Client: A leucine sits in an otherwise small-residue stretch of loop, just after proline, serine and glycine, in my target, a DUF4468 domain-containing protein from Gammaproteobacteria. I have a 90-residue minibinder to edit.

The target: MNISVKKTIGCIAVITMLSGCQTVSVYEPVEVTKIVNIPNHTQSNIYNKTRQWFSQYFVSGKSVVDYEDKETGTIIGNAIASNGTDPSGLIKYDFEYNIRIDTKDNKFRAMTTIVKHTNTDYTRTYDAVAITKERQADAEKKVSDIVNQIKSYVIDNETNANTDW

The starting binder: SEKEKLLKEIIKIVKELKKEDPDFPKKLLELIKAFYKAKEAEKNGEESILDFVYNEKIYNISKEMNKKQLKKFKKLMLKLFKFFELLEND

Predicted complex (target, then binder):
């Protein structure tokens, strides 16, 4: 254990004592799995429409599709999203997430992980070692909403018009 | 000088916020202490819980404020950060 880790541990102990009985937990990512049923859709159709969704909506400067394989029906991406700010607007909250979509006939599986949280203030951007339950719940809801957007896009009949131009 | 102008503006805003919360100068001092502890840890290459403490103090101060107070608090903190940057460049 290096000297920097010892200083960090000592600071945690002091903060814990000053904060009373409340302890601050280190953030640990958890993978969430959701199965999305899409009746009357082939694996190839679900894959192609999912990949189209990534191309159209997963395009911010921080969004990256890391892996795609049409044969296995898998797409993996990483992105950064906003958690909002503190009440004064001084600190911007962001989170990084990973999303893996595996496709099969009539369904896809979404495996999502909130990899880390970050804070940005006037002076710097840094990883949030600990966060509130409310901040984590907000991030989880936003990732869940992304999965629902993919479902809606796959179900949308308008993308079938791309073959009838 | 730019430092003197910033300090004068900072003091003015602290006095305004003190009128609405007599304990505000003490809360601000504790916030500044937390900020510098977190910043020192960063210089040593340490990601630490001190950033959480700093952020929690900002949140706790700001959650009790109305919209007018929040505007003044944000303005105060931005001027403080700039003032500290000017001190470090000396």
């Amino acid at each position: 254990m290096n000297i920097s880790v010892k200083k960090t541990i000592g600071c945690i102990a002091v903060i814990t004592m000053l904060s009373g009985c409340q302890t601050v937990s280190v953030y640990e990512p958890v993978e969430v799995t959701k199965i999305v049923n899409i009746p009357n859709h082939t694996q190839s159709n679900i894959y192609n429409k999912t990949r189209q969704w990534f191309s159209q909506y997963f395009v911010s400067g921080k969004s990256v599709v890391d892996y795609e394989d049409k044969e296995t029906g898998t797409i993996i991406g990483n992105a950064i999203a906003s958690n909002g700010t503190d009440p004064s607007g001084l600190i911007k909250y962001d989170f990084e997430y990973n999303i893996r979509i595996d496709t099969k006939d009539n369904k896809f599986r979404a495996m999502t992980t909130i990899v880390k949280h970050t804070n940005t203030d006037y002076t710097r951007t840094y990883d949030a070692v600990a966060i509130t339950k409310e901040r984590q719940a907000d991030a989880e809801k936003k990732v869940s909403d992304i999965v629902n957007q993919i479902k809606s896009y796959v179900i949308d009949n308008e993308t079938n018009a791309n073959t009838d131009w | 000088s730019e430092k003197e102008k910033l300090l004068k503006e900072i003091i003015k805003i602290v006095k305004e916020l003190k009128k609405e919360d007599p304990d505000f100068p003490k809360k601000l001092l504790e916030l500044i202490k937390a900020f510098y502890k977190a910043k020192e840890a960063e210089k040593n290459g340490e990601e630490s819980i001190l950033d959480f403490v700093y952020n929690e103090k900002i949140y706790n101060i700001s959650k009790e404020m109305n919209k007018k107070q929040l505007k003044k608090f944000k303005k105060l903190m931005l001027k403080l950060f700039k003032f500290f940057e000017l001190l470090e460049n000396d």

Consultant: Every structure and binding effect here is a model's prediction, with no measurement behind it.

Client: Is S62L+M77Y neutral for binding?

Consultant: No, it is predicted to be detrimental. Both edits add bulk, in binder helices 3 and 4. Neither this mutant nor the start docks convincingly, so contacts cannot explain it.

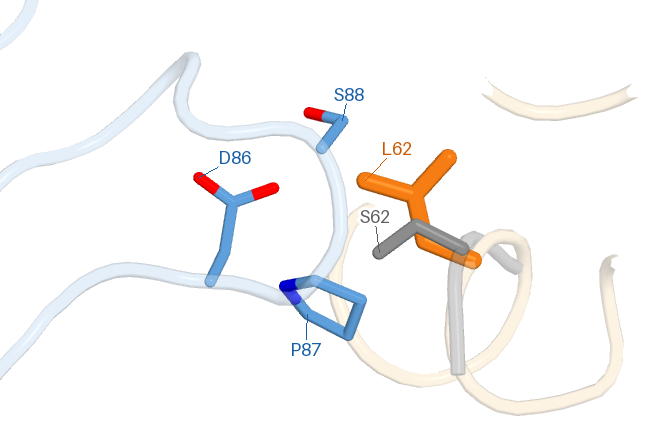
S62L near target D86, P87 and S88, with the old binder laid onto the new pose, the old side chain gray, the new orange and target residues blue. These views use one predicted model apiece and draw its polar contacts as dashes; the text counts only contacts that most of the models share.

Client: How does Y54N+Y59V+L78K compare with the start?

Consultant: Its predicted affinity falls short. Helix 3 loses two aromatic rings and helix 4 gains a charge, again without a reliable pose.

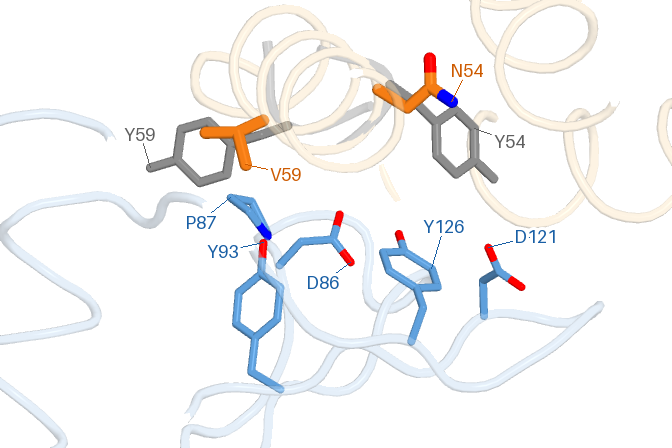
Y59V and Y54N with target P87, Y93, D121 and Y126.

Client: Which way does binding move with E42Y+L78V+F81T?

Consultant: Downward, in the model. Helix 2 gains a ring and two helix 4 hydrophobes shrink, but placement remains uncertain. We keep the start.

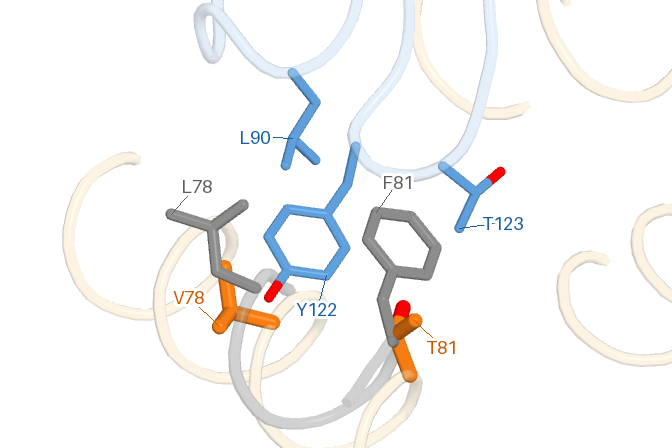
F81T and L78V with target L90, Y122 and T123.

Client: Should N55H+S62A bind worse than the start?

Consultant: No, it is expected to bind far better, and both edits carry forward. A definite pose appears: on helix 3, H55 lies against target I91, N119, D121 and Y126, hydrogen-bonding to N119 and Y126, while A62 meets target P87. Histidine plausibly suits this mixed polar and nonpolar patch, and a methyl suits proline's ring, but their contributions cannot be separated.

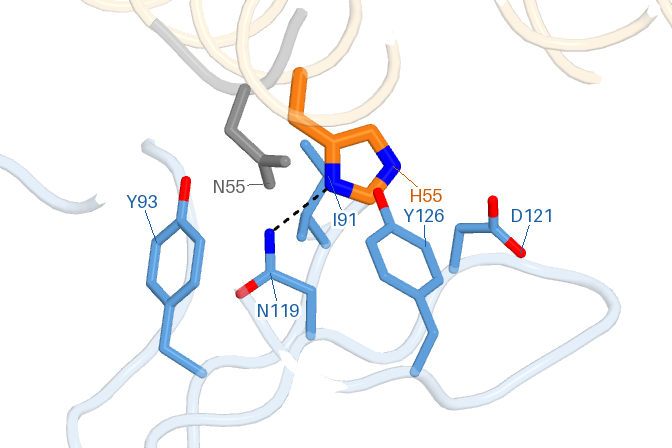
N55H with target I91, N119, D121 and Y126.

Client: On that background, is F52G+V53L+A62G neutral?

Consultant: No, the prediction is unfavorable. Binder F52 covers target V24, A130 and I131; glycine gives that up, and G62 only grazes target P87. Binder L53 adds little and the pose moves, probably reflecting lost nonpolar surface.

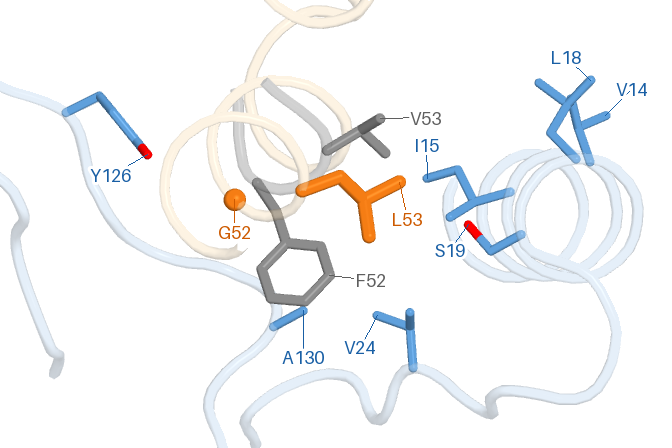
F52G and V53L with target V24, Y126 and A130.

Client: How does E47Y+E56H compare with the best design so far?

Consultant: It falls far short in predicted affinity. Binder loop position 47 stays unengaged, while 56 trades a glancing contact with target T132 for packing against L18. The contacts don't explain so large a drop.

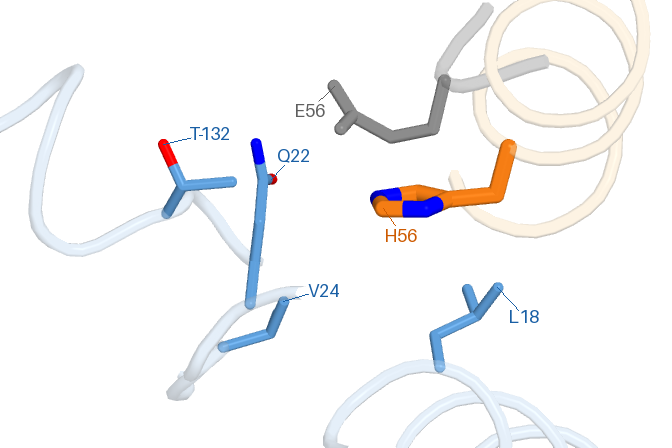
E56H with target L18 and T132.

Client: Where does I58T+A62T+F73V take binding?

Consultant: Sharply downward in the model, with no dependable pose left. Binder I58, A62 and F73 previously cover target P87, S88, L90 and I91. Shrinking two hydrophobes and enlarging the alanine may spoil the fit around that loop.

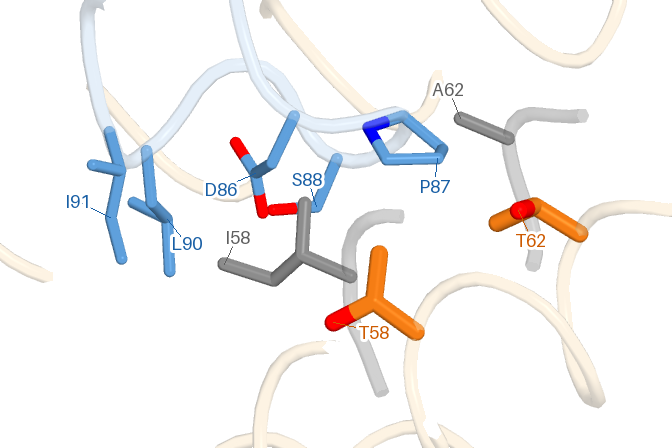
I58T and A62T with target P87, L90 and I91.

Client: Should E47K+I49D+F52Y bind worse?

Consultant: Yes, far worse, as computed. Binder K47 merely brushes target V26, and position 49 moves from target A130 to V24, now carrying a charge. Binder Y52 keeps only A130 of phenylalanine's partners. This patch seems to dislike added polarity.

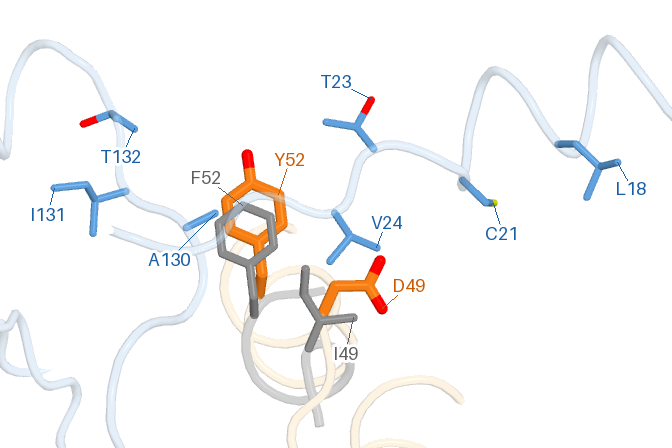
F52Y and I49D with target V24, A130 and I131.

Client: Is E42A+E47P+D51N a neutral change?

Consultant: No, it is predicted to be beneficial, and becomes the best design so far. Both salt bridges to target R124 go, as does binder H55's hydrogen bond to target Y126. However, binder N51 still rests on Y126, P47 skims target D127 and V129, and binder E56 gains a salt bridge to target R135. Proline may stiffen the binder's loop, though no edit is isolated.

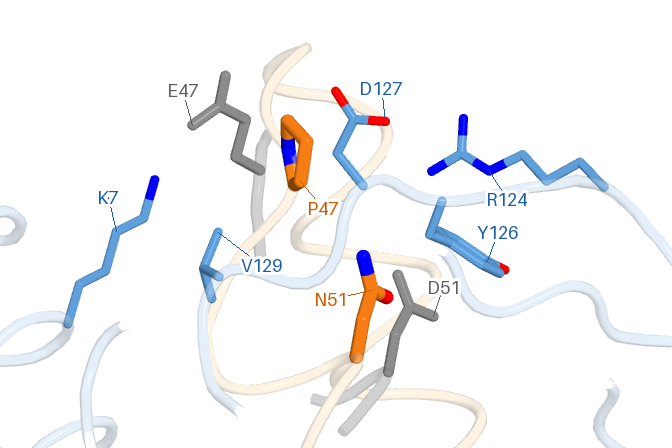
D51N and E47P with target R124, Y126, D127 and V129.

Client: How does A62E+L70D+K74H measure up to that?

Consultant: Far below it in predicted affinity, without a trustworthy pose. Binder A62 and L70 previously meet target P87, and binder K74 lies along target L90. Two carboxylates are probably costly to bury beside that proline and its acidic neighbor D86.

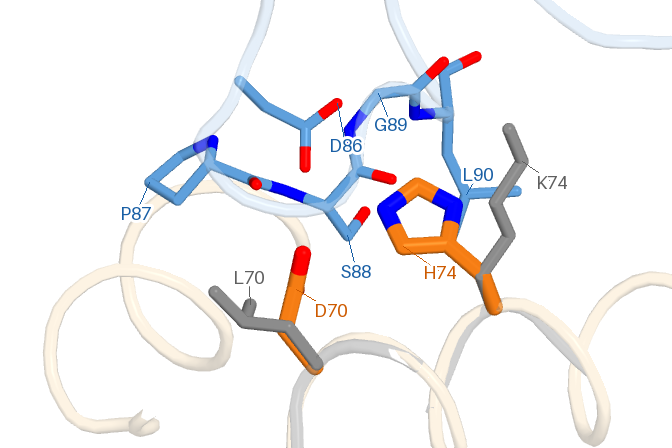
K74H and L70D laid onto the earlier design's pose, with target D86 through L90.

Client: Which direction does binding move with N51Y+L78Y?

Consultant: Downward, by prediction. Binder Y51 keeps target Y126, and Y78 reaches target Y122 as well as L90. Elsewhere, binder E56 loses target R135 and binder Y59 loses target Y93, so accommodating the rings may disturb other contacts.

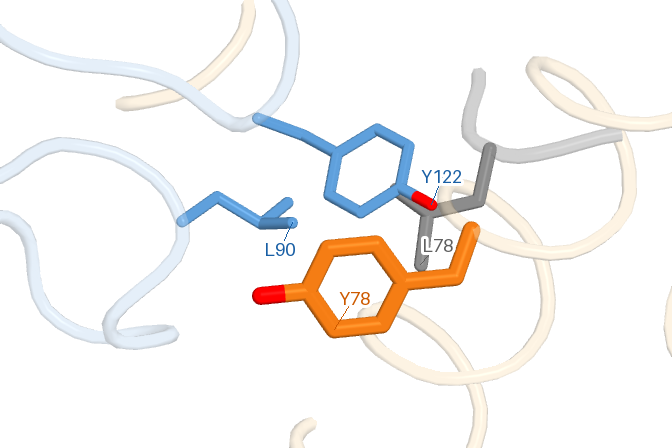
L78Y with target L90 and Y122.

Client: Would H55Y+L70A bind worse than the best design so far?

Consultant: Yes, it is expected to be much worse. Binder Y55 still touches target I91 and N119 but lacks histidine's hydrogen bonds to N119 and D121. Binder A70 no longer reaches target P87, and the binder repositions. Either loss could matter.

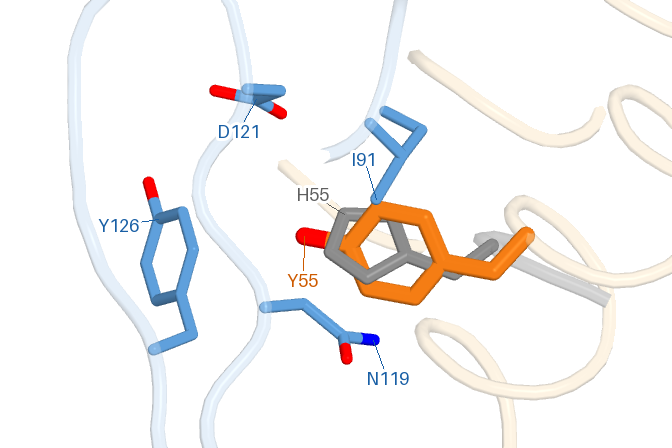
H55Y with target I91, N119, D121 and Y126.

Client: Does S48A+N60H+L70F leave binding unchanged?

Consultant: No, it is modelled as very detrimental, and docking becomes uncertain. Binder S48 and N60 have little or no contact to lose, so suspicion falls on phenylalanine crowding target P87 and S88 where leucine fits.

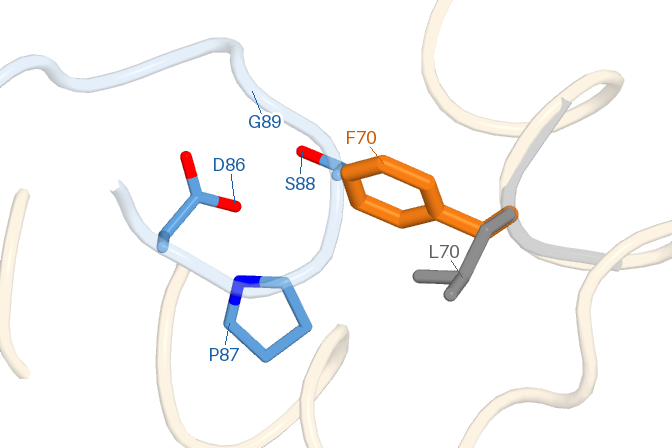
L70F laid onto the earlier design's pose, with target D86 through G89.

Client: How does S48N+F52E compare?

Consultant: Its computed affinity falls far short. Binder N48 reaches target Y126, and E52 hydrogen-bonds to the target backbone at V129 and A130 in a shifted pose. These bonds apparently cannot replace phenylalanine's packing and the lost salt bridge to target R135.

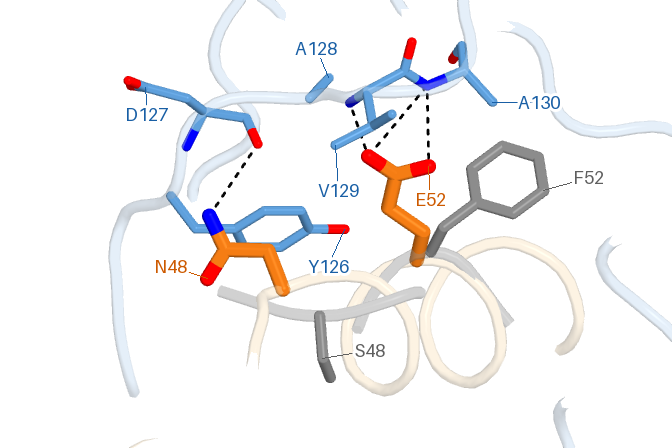
F52E and S48N with target Y126 through A130, the old binder laid onto the new pose.

Client: Which way does L50V+A62M+L78Y send binding?

Consultant: Steeply downward in the prediction, with no settled pose. Binder L50 has no lasting contact, whereas A62 and L78 meet target P87 and L90. Larger side chains may overfill the space around that loop.

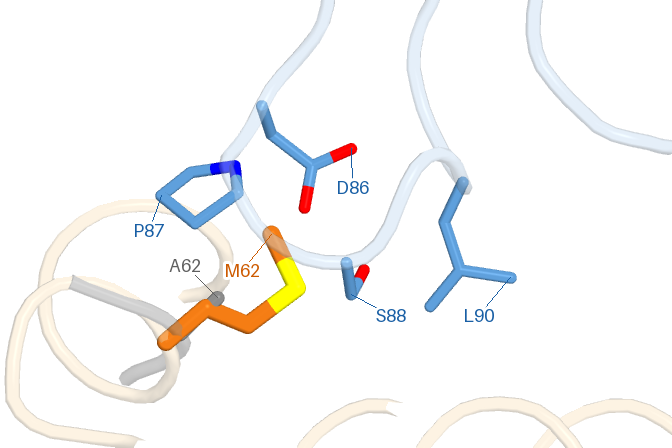
A62M laid onto the earlier design's pose, with target D86, P87, S88 and L90.

Client: Should I expect worse binding from I49N+F52N+K63Q?

Consultant: Yes, the model has it far worse. Binder positions 49 and 63 touch lightly before and after, but N52 exchanges phenylalanine's firm packing for faint contacts, and the pose shifts. That again suggests a need for a nonpolar ring.

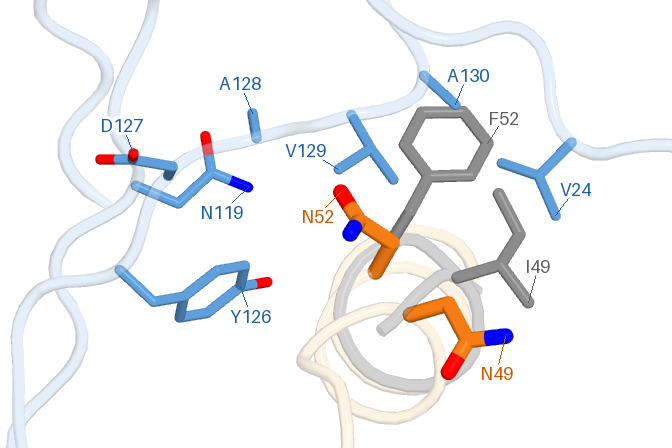
F52N and I49N with target V24, V129 and A130.

Client: Is A42E+N51R+F81H neutral?

Consultant: No, it is predicted to be beneficial, and is kept. Binder R51 forms a salt bridge with target D121 and both packs against and hydrogen-bonds to Y126, which the restored binder E42 also meets and H55 leaves. Binder H81 retains target Y122, and binder Y54 gains a hydrogen bond to it. Arginine's reach and charge may help, but the edits share the credit.

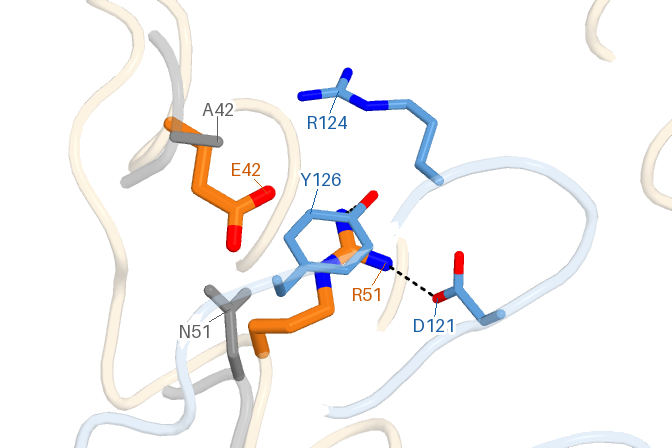
N51R and A42E with target D121, R124 and Y126.

Client: Which design is best overall?

Consultant: That mutant, which differs from the start by E47P+D51R+N55H+S62A+F81H. It has a confidently modelled interface and far better predicted binding.

Its sequence: SEKEKLLKEIIKIVKELKKEDPDFPKKLLELIKAFYKAKEAEKNGEPSILRFVYHEKIYNIAKEMNKKQLKKFKKLMLKLHKFFELLEND

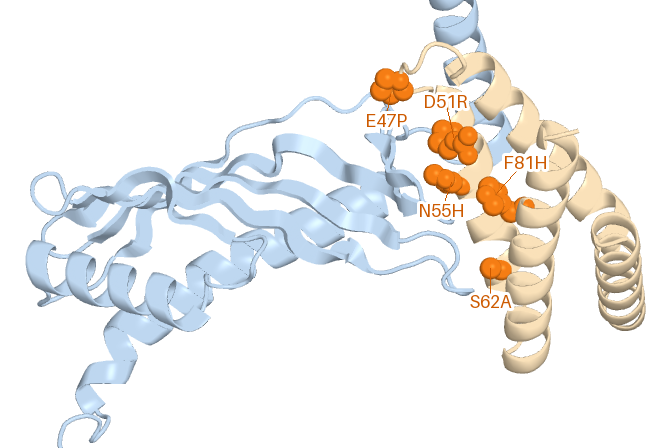
The whole final complex, target pale blue and binder pale orange, with side chains that differ from the start as orange spheres.

Client: What does this target want from a binder?

Consultant: The predictions favor a close nonpolar fit around the target loop from P87 to I91. Binder I58, F73, M77, L78 and K74 surround the target's L90, while binder Y59, a small A62 and L70 meet P87. On the target's strands, they favor hydrogen bonding: binder H55 to N119 and D121, and binder R51 to D121 and Y126. Binder Y54 and H81 engage target Y122, binder F52 supplies a nonpolar ring for target V24, A130 and I131, and an acidic binder E56 pairs with target R135.

They argue against polar or tiny replacements at binder 52, tyrosine at 55, bulk or charge at 62, and replacing leucine at 70. Since every mutant combines edits, each of these preferences remains an inference.